# Minibinder variants against a Ramlibacter STAS/SEC14 domain-containing protein

Target, a STAS/SEC14 domain-containing protein from Ramlibacter: MQFTVGVHHGPDFLLVVCTGPADIADQYAVVDLIARLAEMRGYRRALLDLTGAEPDLAFSDHLQVGGYIAEKLAGLDRVASVVQGKFRSGTSEKAAQKQGLRLRTFTELDEAQEWLAQP

Starting binder: MKLRIFLIYPDGRVDRYVALFAEEEVENLDERVVRAVFLRQFGDNPALKIAAEEFIKYVKRHKRFLRPDSEWFLIVKISEEMARSIGEL

Structure prediction before any mutation:
Amino acid sequence: MQFTVGVHHGPDFLLVVCTGPADIADQYAVVDLIARLAEMRGYRRALLDLTGAEPDLAFSDHLQVGGYIAEKLAGLDRVASVVQGKFRSGTSEKAAQKQGLRLRTFTELDEAQEWLAQP
Amino acid sequence: MKLRIFLIYPDGRVDRYVALFAEEEVENLDERVVRAVFLRQFGDNPALKIAAEEFIKYVKRHKRFLRPDSEWFLIVKISEEMARSIGEL
Repeated sequence: MQFTVGVHHGPDFLLVVCTGPADIADQYAVVDLIARLAEMRGYRRALLDLTGAEPDLAFSDHLQVGGYIAEKLAGLDRVASVVQGKFRSGTSEKAAQKQGLRLRTFTELDEAQEWLAQP
Repeated sequence: MKLRIFLIYPDGRVDRYVALFAEEEVENLDERVVRAVFLRQFGDNPALKIAAEEFIKYVKRHKRFLRPDSEWFLIVKISEEMARSIGEL
């Protein structure tokens, strides 16, 4: 199965859906694209649906990607991440909040969408 | 609505680019339309047919955001073999 990413341009937020196996280089490339699209198109909010992703990363790589997301997407008002429940962590959320990024992690897509739609 | 298809090159480097490969104005993203776009842009490539089917699933999953003025960005990681078959390497 190939790694695929679906990106949707909507009026309220940028939607990114990741599925399949992804190494760390794949994930950096996707984060870079998200940052560029957000800047080019004026998006202030993003939804990252990662529930179908098959991460092929060591634990330290997960921390590196989380830090990269916080750094590269710092210009956004809100970033919602949806993950499988077993991968949820509050650490990235708290670190992003200290840097001014409103990053929240959810296990339900509908909750993330509702949070991103709030004024 | 607009569908833009980007390719992620095989080495996956941080400075690698998602190259815009195809851009089409479409009336909708129903499965028949998506398959026609992929056939037109990539021909009868088995791996890219799989990518088309995965994209169809994503559109159905998120159809509440589907609007006539939407832009949809699809990113496909391609293998070295696939890149050669479509002339990218």

All structures and binding changes described here were computed, not measured.

## I8T, Y17R, R61K and F73D

In the starting binder, Arg61 on helix 2 formed a salt bridge with target Asp49, and Phe73 on strand 3 lay against target Val7, His9 and Leu37. Ile8 and Tyr17, on strands 1 and 2, made no lasting target contact.

The mutant far outperformed the start in silico, and all four replacements were carried forward. Lys61 kept the salt bridge and added a hydrogen bond to target Thr51. Asp73 kept the backbone pairing with target Val7 and hydrogen-bonded to His9. These polar contacts may have helped, but no replacement was isolated.

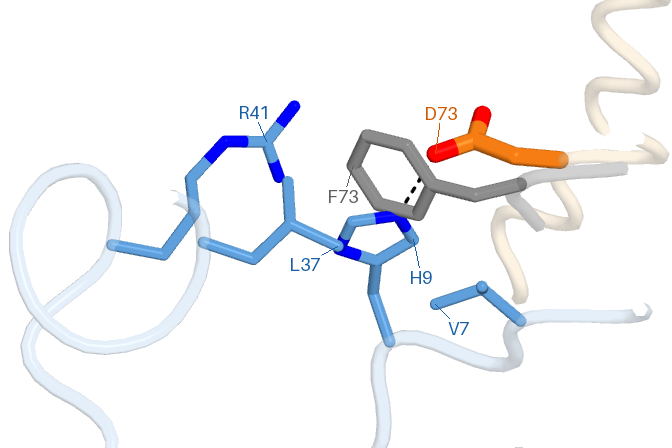
F73D is shown with the old side chain gray, the new one orange, and target Val7, His9 and Leu37 blue. These views use one predicted model apiece and draw its polar contacts as dashes; the discussion ignores those that don't recur across predictions.

## Y58F

Binder Tyr58, on helix 2, rested on target Gly6, Val17 and Thr19. Removing its hydroxyl was predicted to strengthen binding, and Y58F was kept. Phe58 covered the same residues and also reached target Thr4, suggesting that this largely nonpolar patch suits a plain ring.

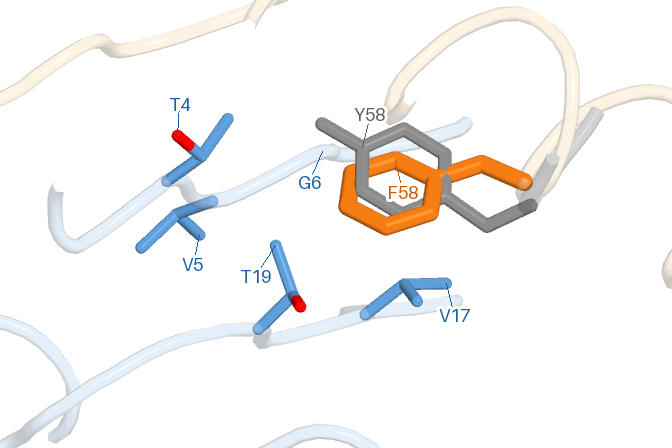
Y58F is shown beside target Thr4, Gly6, Val17 and Thr19.

## H62R, L66E, W72H and I75V

Binder His62, on helix 2, touched target Leu15, Val17 and Leu109 and hydrogen-bonded to Asp49, while loop residue Leu66 grazed target His8. On strand 3, Trp72 covered target Gly6, Val7 and His8, and Ile75 paired with target Val5.

This mutant was predicted to bind far more weakly than the best design so far. It could not be placed reliably on the target, so no contacts explain the loss.

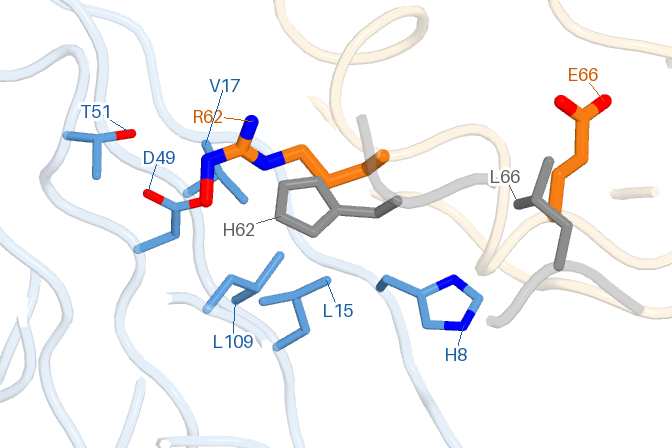
H62R and L66E are shown near target His8, Leu15, Val17 and Asp49.

## A51G, R67E, S70N and I75M

Binder Ala51, on helix 2, brushed target Gln2. In the binder's loop, Arg67 leaned on target Pro11 and Ser70 hydrogen-bonded to target His8; Ile75 lay against target Val5.

The combination underperformed in silico. Met75 reached further, to target Ala29, Val30 and Leu33, but binder Lys61 lost its bond to target Thr51. Glycine may also have loosened the helix.

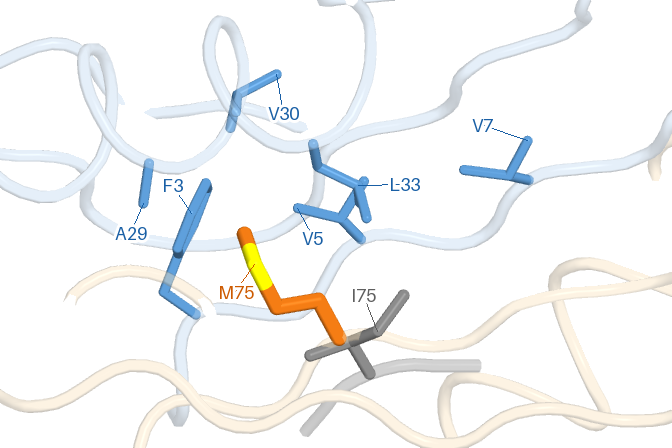
I75M is shown with target Val5, Ala29, Val30 and Leu33.

## A51H and W72F

Binder Ala51 had only slight contact with target Gln2, whereas Trp72 spanned target Gly6 to His8. Together, these replacements were predicted to weaken binding. His51 gained a hydrogen bond to target Thr4, but Phe72 retained only target His8, and binder Phe65 left target Leu47. Either replacement could have been responsible.

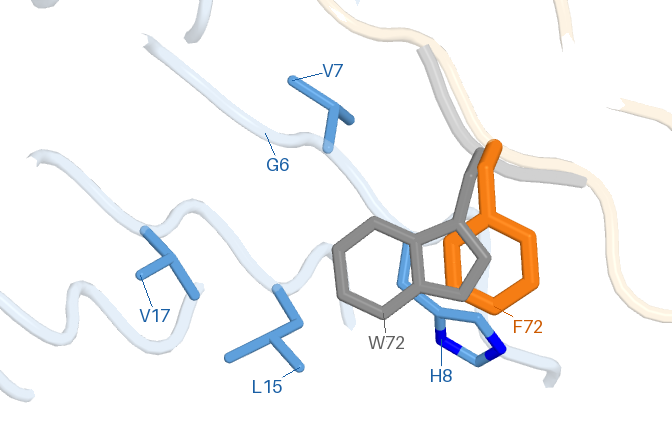
W72F is shown against target Gly6, Val7 and His8.

## W72V

A small, branched side chain replaced the binder's indole over target Gly6, Val7 and His8. Predicted binding was about the same, and Trp72 stayed. Val72 only skimmed target Val7 and His8, while binder Phe65 and Leu66 gained contacts with that histidine. Those gains, or valine's preference for strands, may have compensated.

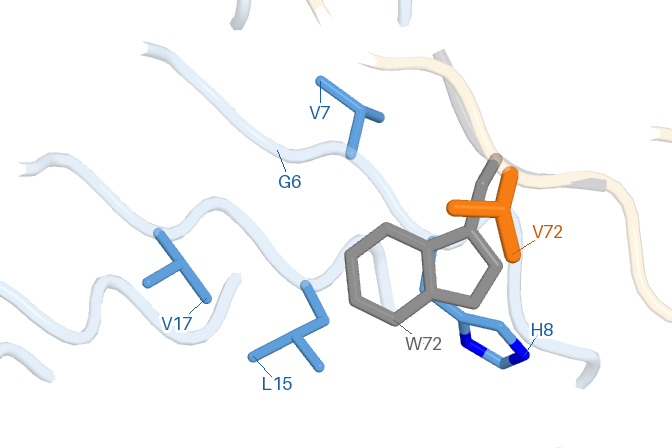
W72V is shown alongside target Gly6, Val7 and His8.

## K61Y and K77R

Binder Lys61 engaged target Asp49 and Thr51. Lys77, on strand 3, lay along target Phe3 and formed salt bridges with Asp23 and Asp26.

The mutant underperformed the best design so far in silico. Tyr61 made no lasting contact, and Arg77 kept its bridge to target Asp26 but not to Asp23. Reduced charge pairing was a likely cause.

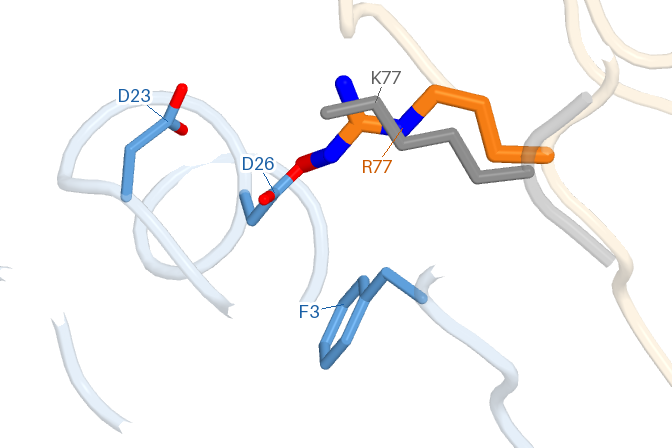
K77R is shown with target Phe3, Asp23 and Asp26.

## K61R

This replacement restored the starting arginine where binder Lys61 met target Asp49 and Thr51. It left predicted binding essentially unchanged, and lysine was retained. Arg61 lost the bond to target Thr51 but touched Leu109 and kept the Asp49 bridge, suggesting that the charge mattered most.

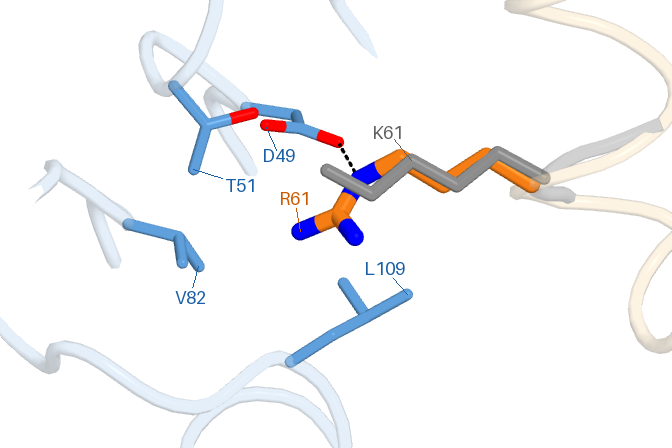
K61R is shown near target Asp49, Thr51 and Leu109.

## M82A and S85E

Both positions lay on binder helix 3, where Met82 grazed target Gln2 and Ser85 had no stable target contact. The mutant was predicted to bind more tightly and became the best design so far. Neither new residue contacted the target consistently, so the interface did not explain the gain.

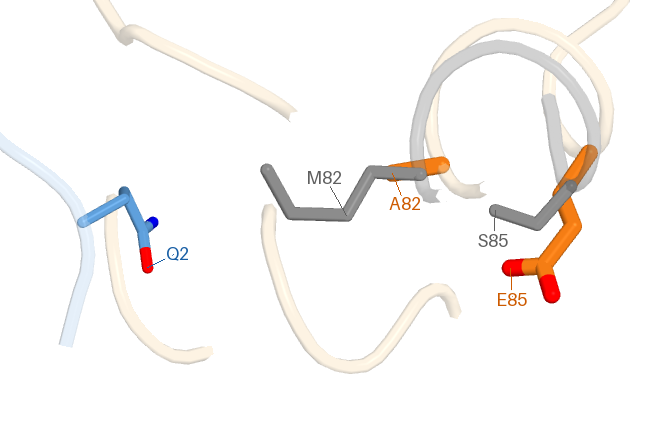
M82A and S85E are shown with target Gln2.

## W72Y

Tyrosine replaced binder Trp72, which covered target Gly6, Val7 and His8. The change was predicted to weaken binding. Tyr72 kept only target His8, and binder Phe58 lost target Thr4 and Thr19. Since valine was tolerated despite sparse contact, the disturbance at Phe58 may have mattered more than the smaller ring.

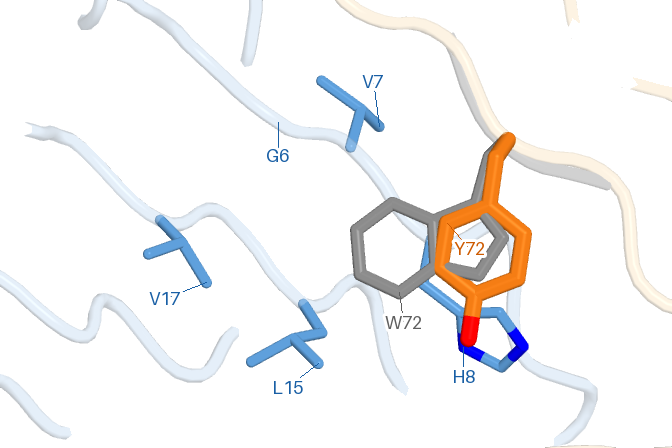
W72Y is shown beside target Gly6, Val7 and His8.

## R4W, F65W, W72M and D73F

Binder Arg4, on strand 1, sat near the similarly charged target Arg41. Phe65, on helix 2, nestled among target Phe13, Leu15, Leu47 and Gln113, while binder Trp72 and Asp73 ran along target Gly6 to His9.

In silico, this mutant underperformed by a wide margin. Trp65 occupied the same patch, but Met72 touched only target Val7, and the backbone bond of Phe73 moved from target Val7 to Gly6. Shifted strand pairing may have outweighed any relief of charge repulsion.

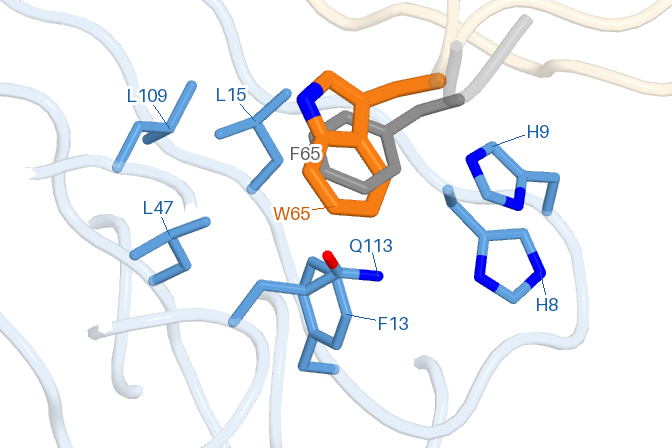
F65W is shown among target Phe13, Leu15, Leu47 and Gln113.

## K61R in the M82A and S85E background

Binder Lys61, the partner of target Asp49 and Thr51, was again replaced by arginine. The mutant performed about as well in silico as the best design so far and was not adopted. Arg61 preserved the bridge to target Asp49, consistent with either positive side chain serving here.

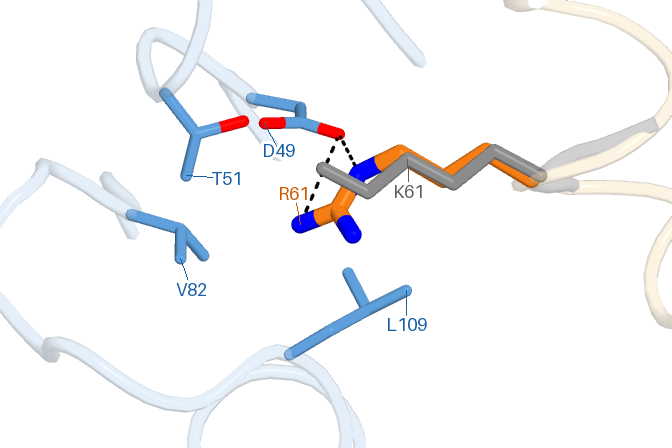
K61R is shown facing target Asp49 and Thr51.

## E54K, K61R, R67K and W72V

Binder Glu54, on helix 2, touched target Met1. Lys61 bridged to target Asp49, Arg67 rested on target Pro11, and Trp72 covered target Gly6 to His8.

This mutant was predicted to bind more weakly. Lys54 reached target Gln2 and Thr19, Lys67 scarcely met target Pro11, and binder Phe58 lost target Thr4 and Thr19. Because K61R and W72V were each neutral alone, the loss probably came from E54K, R67K or an interaction among the replacements.

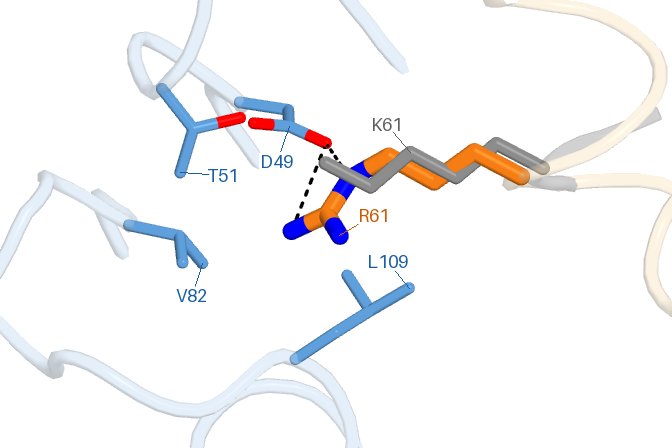
K61R is shown with target Asp49, Thr51 and Leu109.

## F58P

Proline replaced binder Phe58, whose ring spanned target Thr4, Gly6, Val17 and Thr19. The mutant underperformed in silico. Pro58 reached only target Val17, and the salt bridges from binder Lys61 and Arg64 to target Asp49 and Asp110 disappeared. Proline lacks a backbone amide hydrogen, so it probably distorted helix 2 as well as removing the ring.

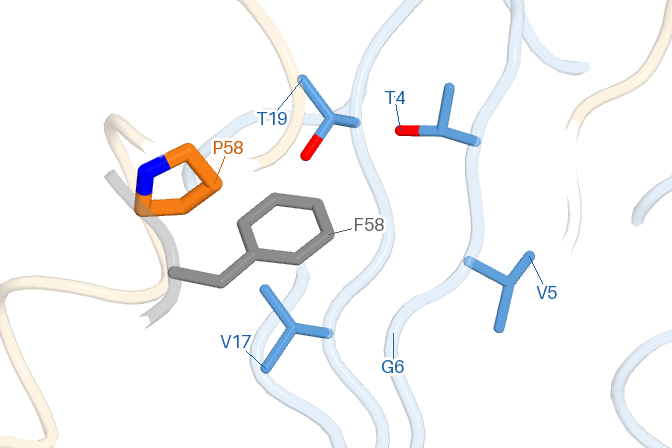
F58P is shown over target Thr4, Gly6, Val17 and Thr19.

## A47L, E54W, F58W and K61N

Along binder helix 2, Ala47 made a backbone hydrogen bond to target Gln2, Glu54 touched target Met1, Phe58 covered the patch around target Val17, and Lys61 engaged target Asp49 and Thr51.

These replacements were predicted to weaken binding greatly. Leu47 kept its backbone bond and both tryptophans contacted target Thr19, but Asn61 lost the lysine's partners. The missing salt bridge, or crowding by bulky rings one turn apart, could account for the result.

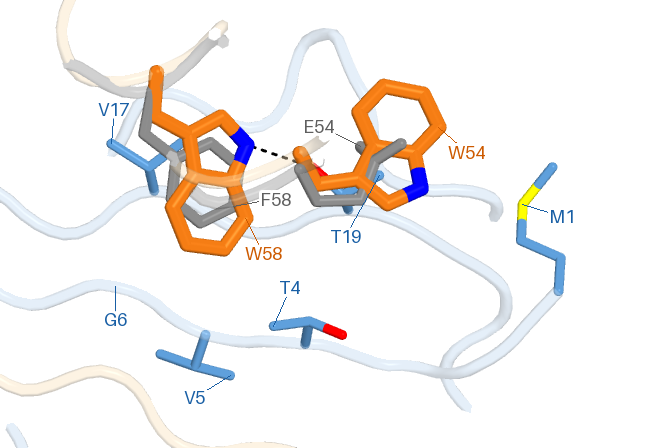
F58W and E54W are shown near target Met1, Thr4, Val17 and Thr19.

## E54T, S70N, W72Q and L74T

Binder Glu54 touched target Met1, Ser70 and Trp72 both met target His8, and Leu74, on strand 3, lay against target Thr4.

The mutant was predicted to bind far more weakly. Asn70 and Gln72 hydrogen-bonded to target His8, and Thr54 reached target Thr19. However, Thr74 only brushed target Val5, and binder Phe58 lost target Thr4 and Thr19. The polar contacts apparently did not make up for lost nonpolar packing.

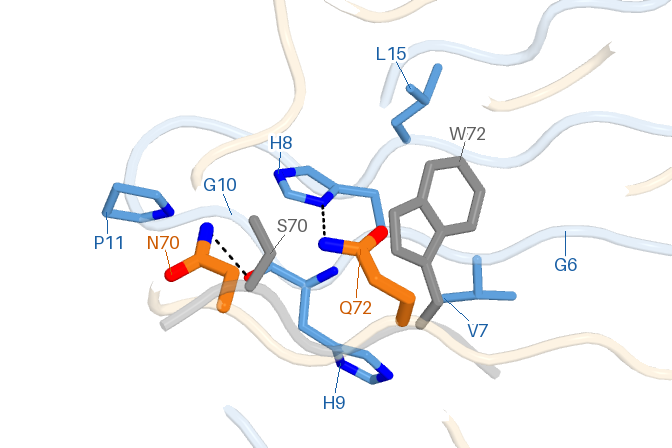
W72Q and S70N are shown beside target Val7, His8 and His9.

## The final design

The best design overall carried I8T, Y17R, Y58F, R61K, F73D, M82A and S85E. It far outperformed the start in silico, and its interface was modelled with confidence.

Final binder: MKLRIFLTYPDGRVDRRVALFAEEEVENLDERVVRAVFLRQFGDNPALKIAAEEFIKFVKKHKRFLRPDSEWDLIVKISEEAAREIGEL

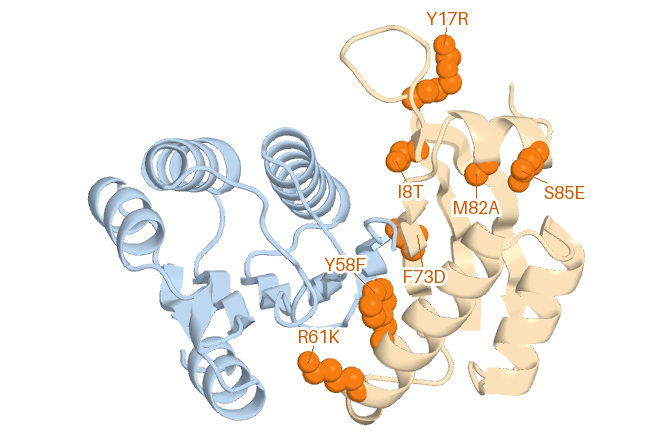
The final complex is shown with the target pale blue, the binder pale orange, and side chains that differ from the start as orange spheres.

## What this target wants from a binder

The predictions favored a binder strand whose residues 71, 73, 75 and 77 paired through their backbones with target His9, Val7, Val5 and Phe3. In the best design, binder Glu71 also bridged to target Arg41, Asp73 hydrogen-bonded to target His9, and Lys77 met target Asp23 and Asp26. Position 72 accepted tryptophan or valine.

On binder helix 2, they favored phenylalanine at 58 and lysine or arginine at 61, opposite target Asp49. Binder His62 and Phe65 covered the nonpolar surface around target Leu15, and Arg64 paired with target Asp110, though none of these three was varied alone.

The predictions argued against proline at 58 and tyrosine at 72. Less certainly, because the replacements came in groups, they disfavored removing the charge at 61, shifting the strand pairing, or drawing Phe58 away from target Thr4 and Thr19.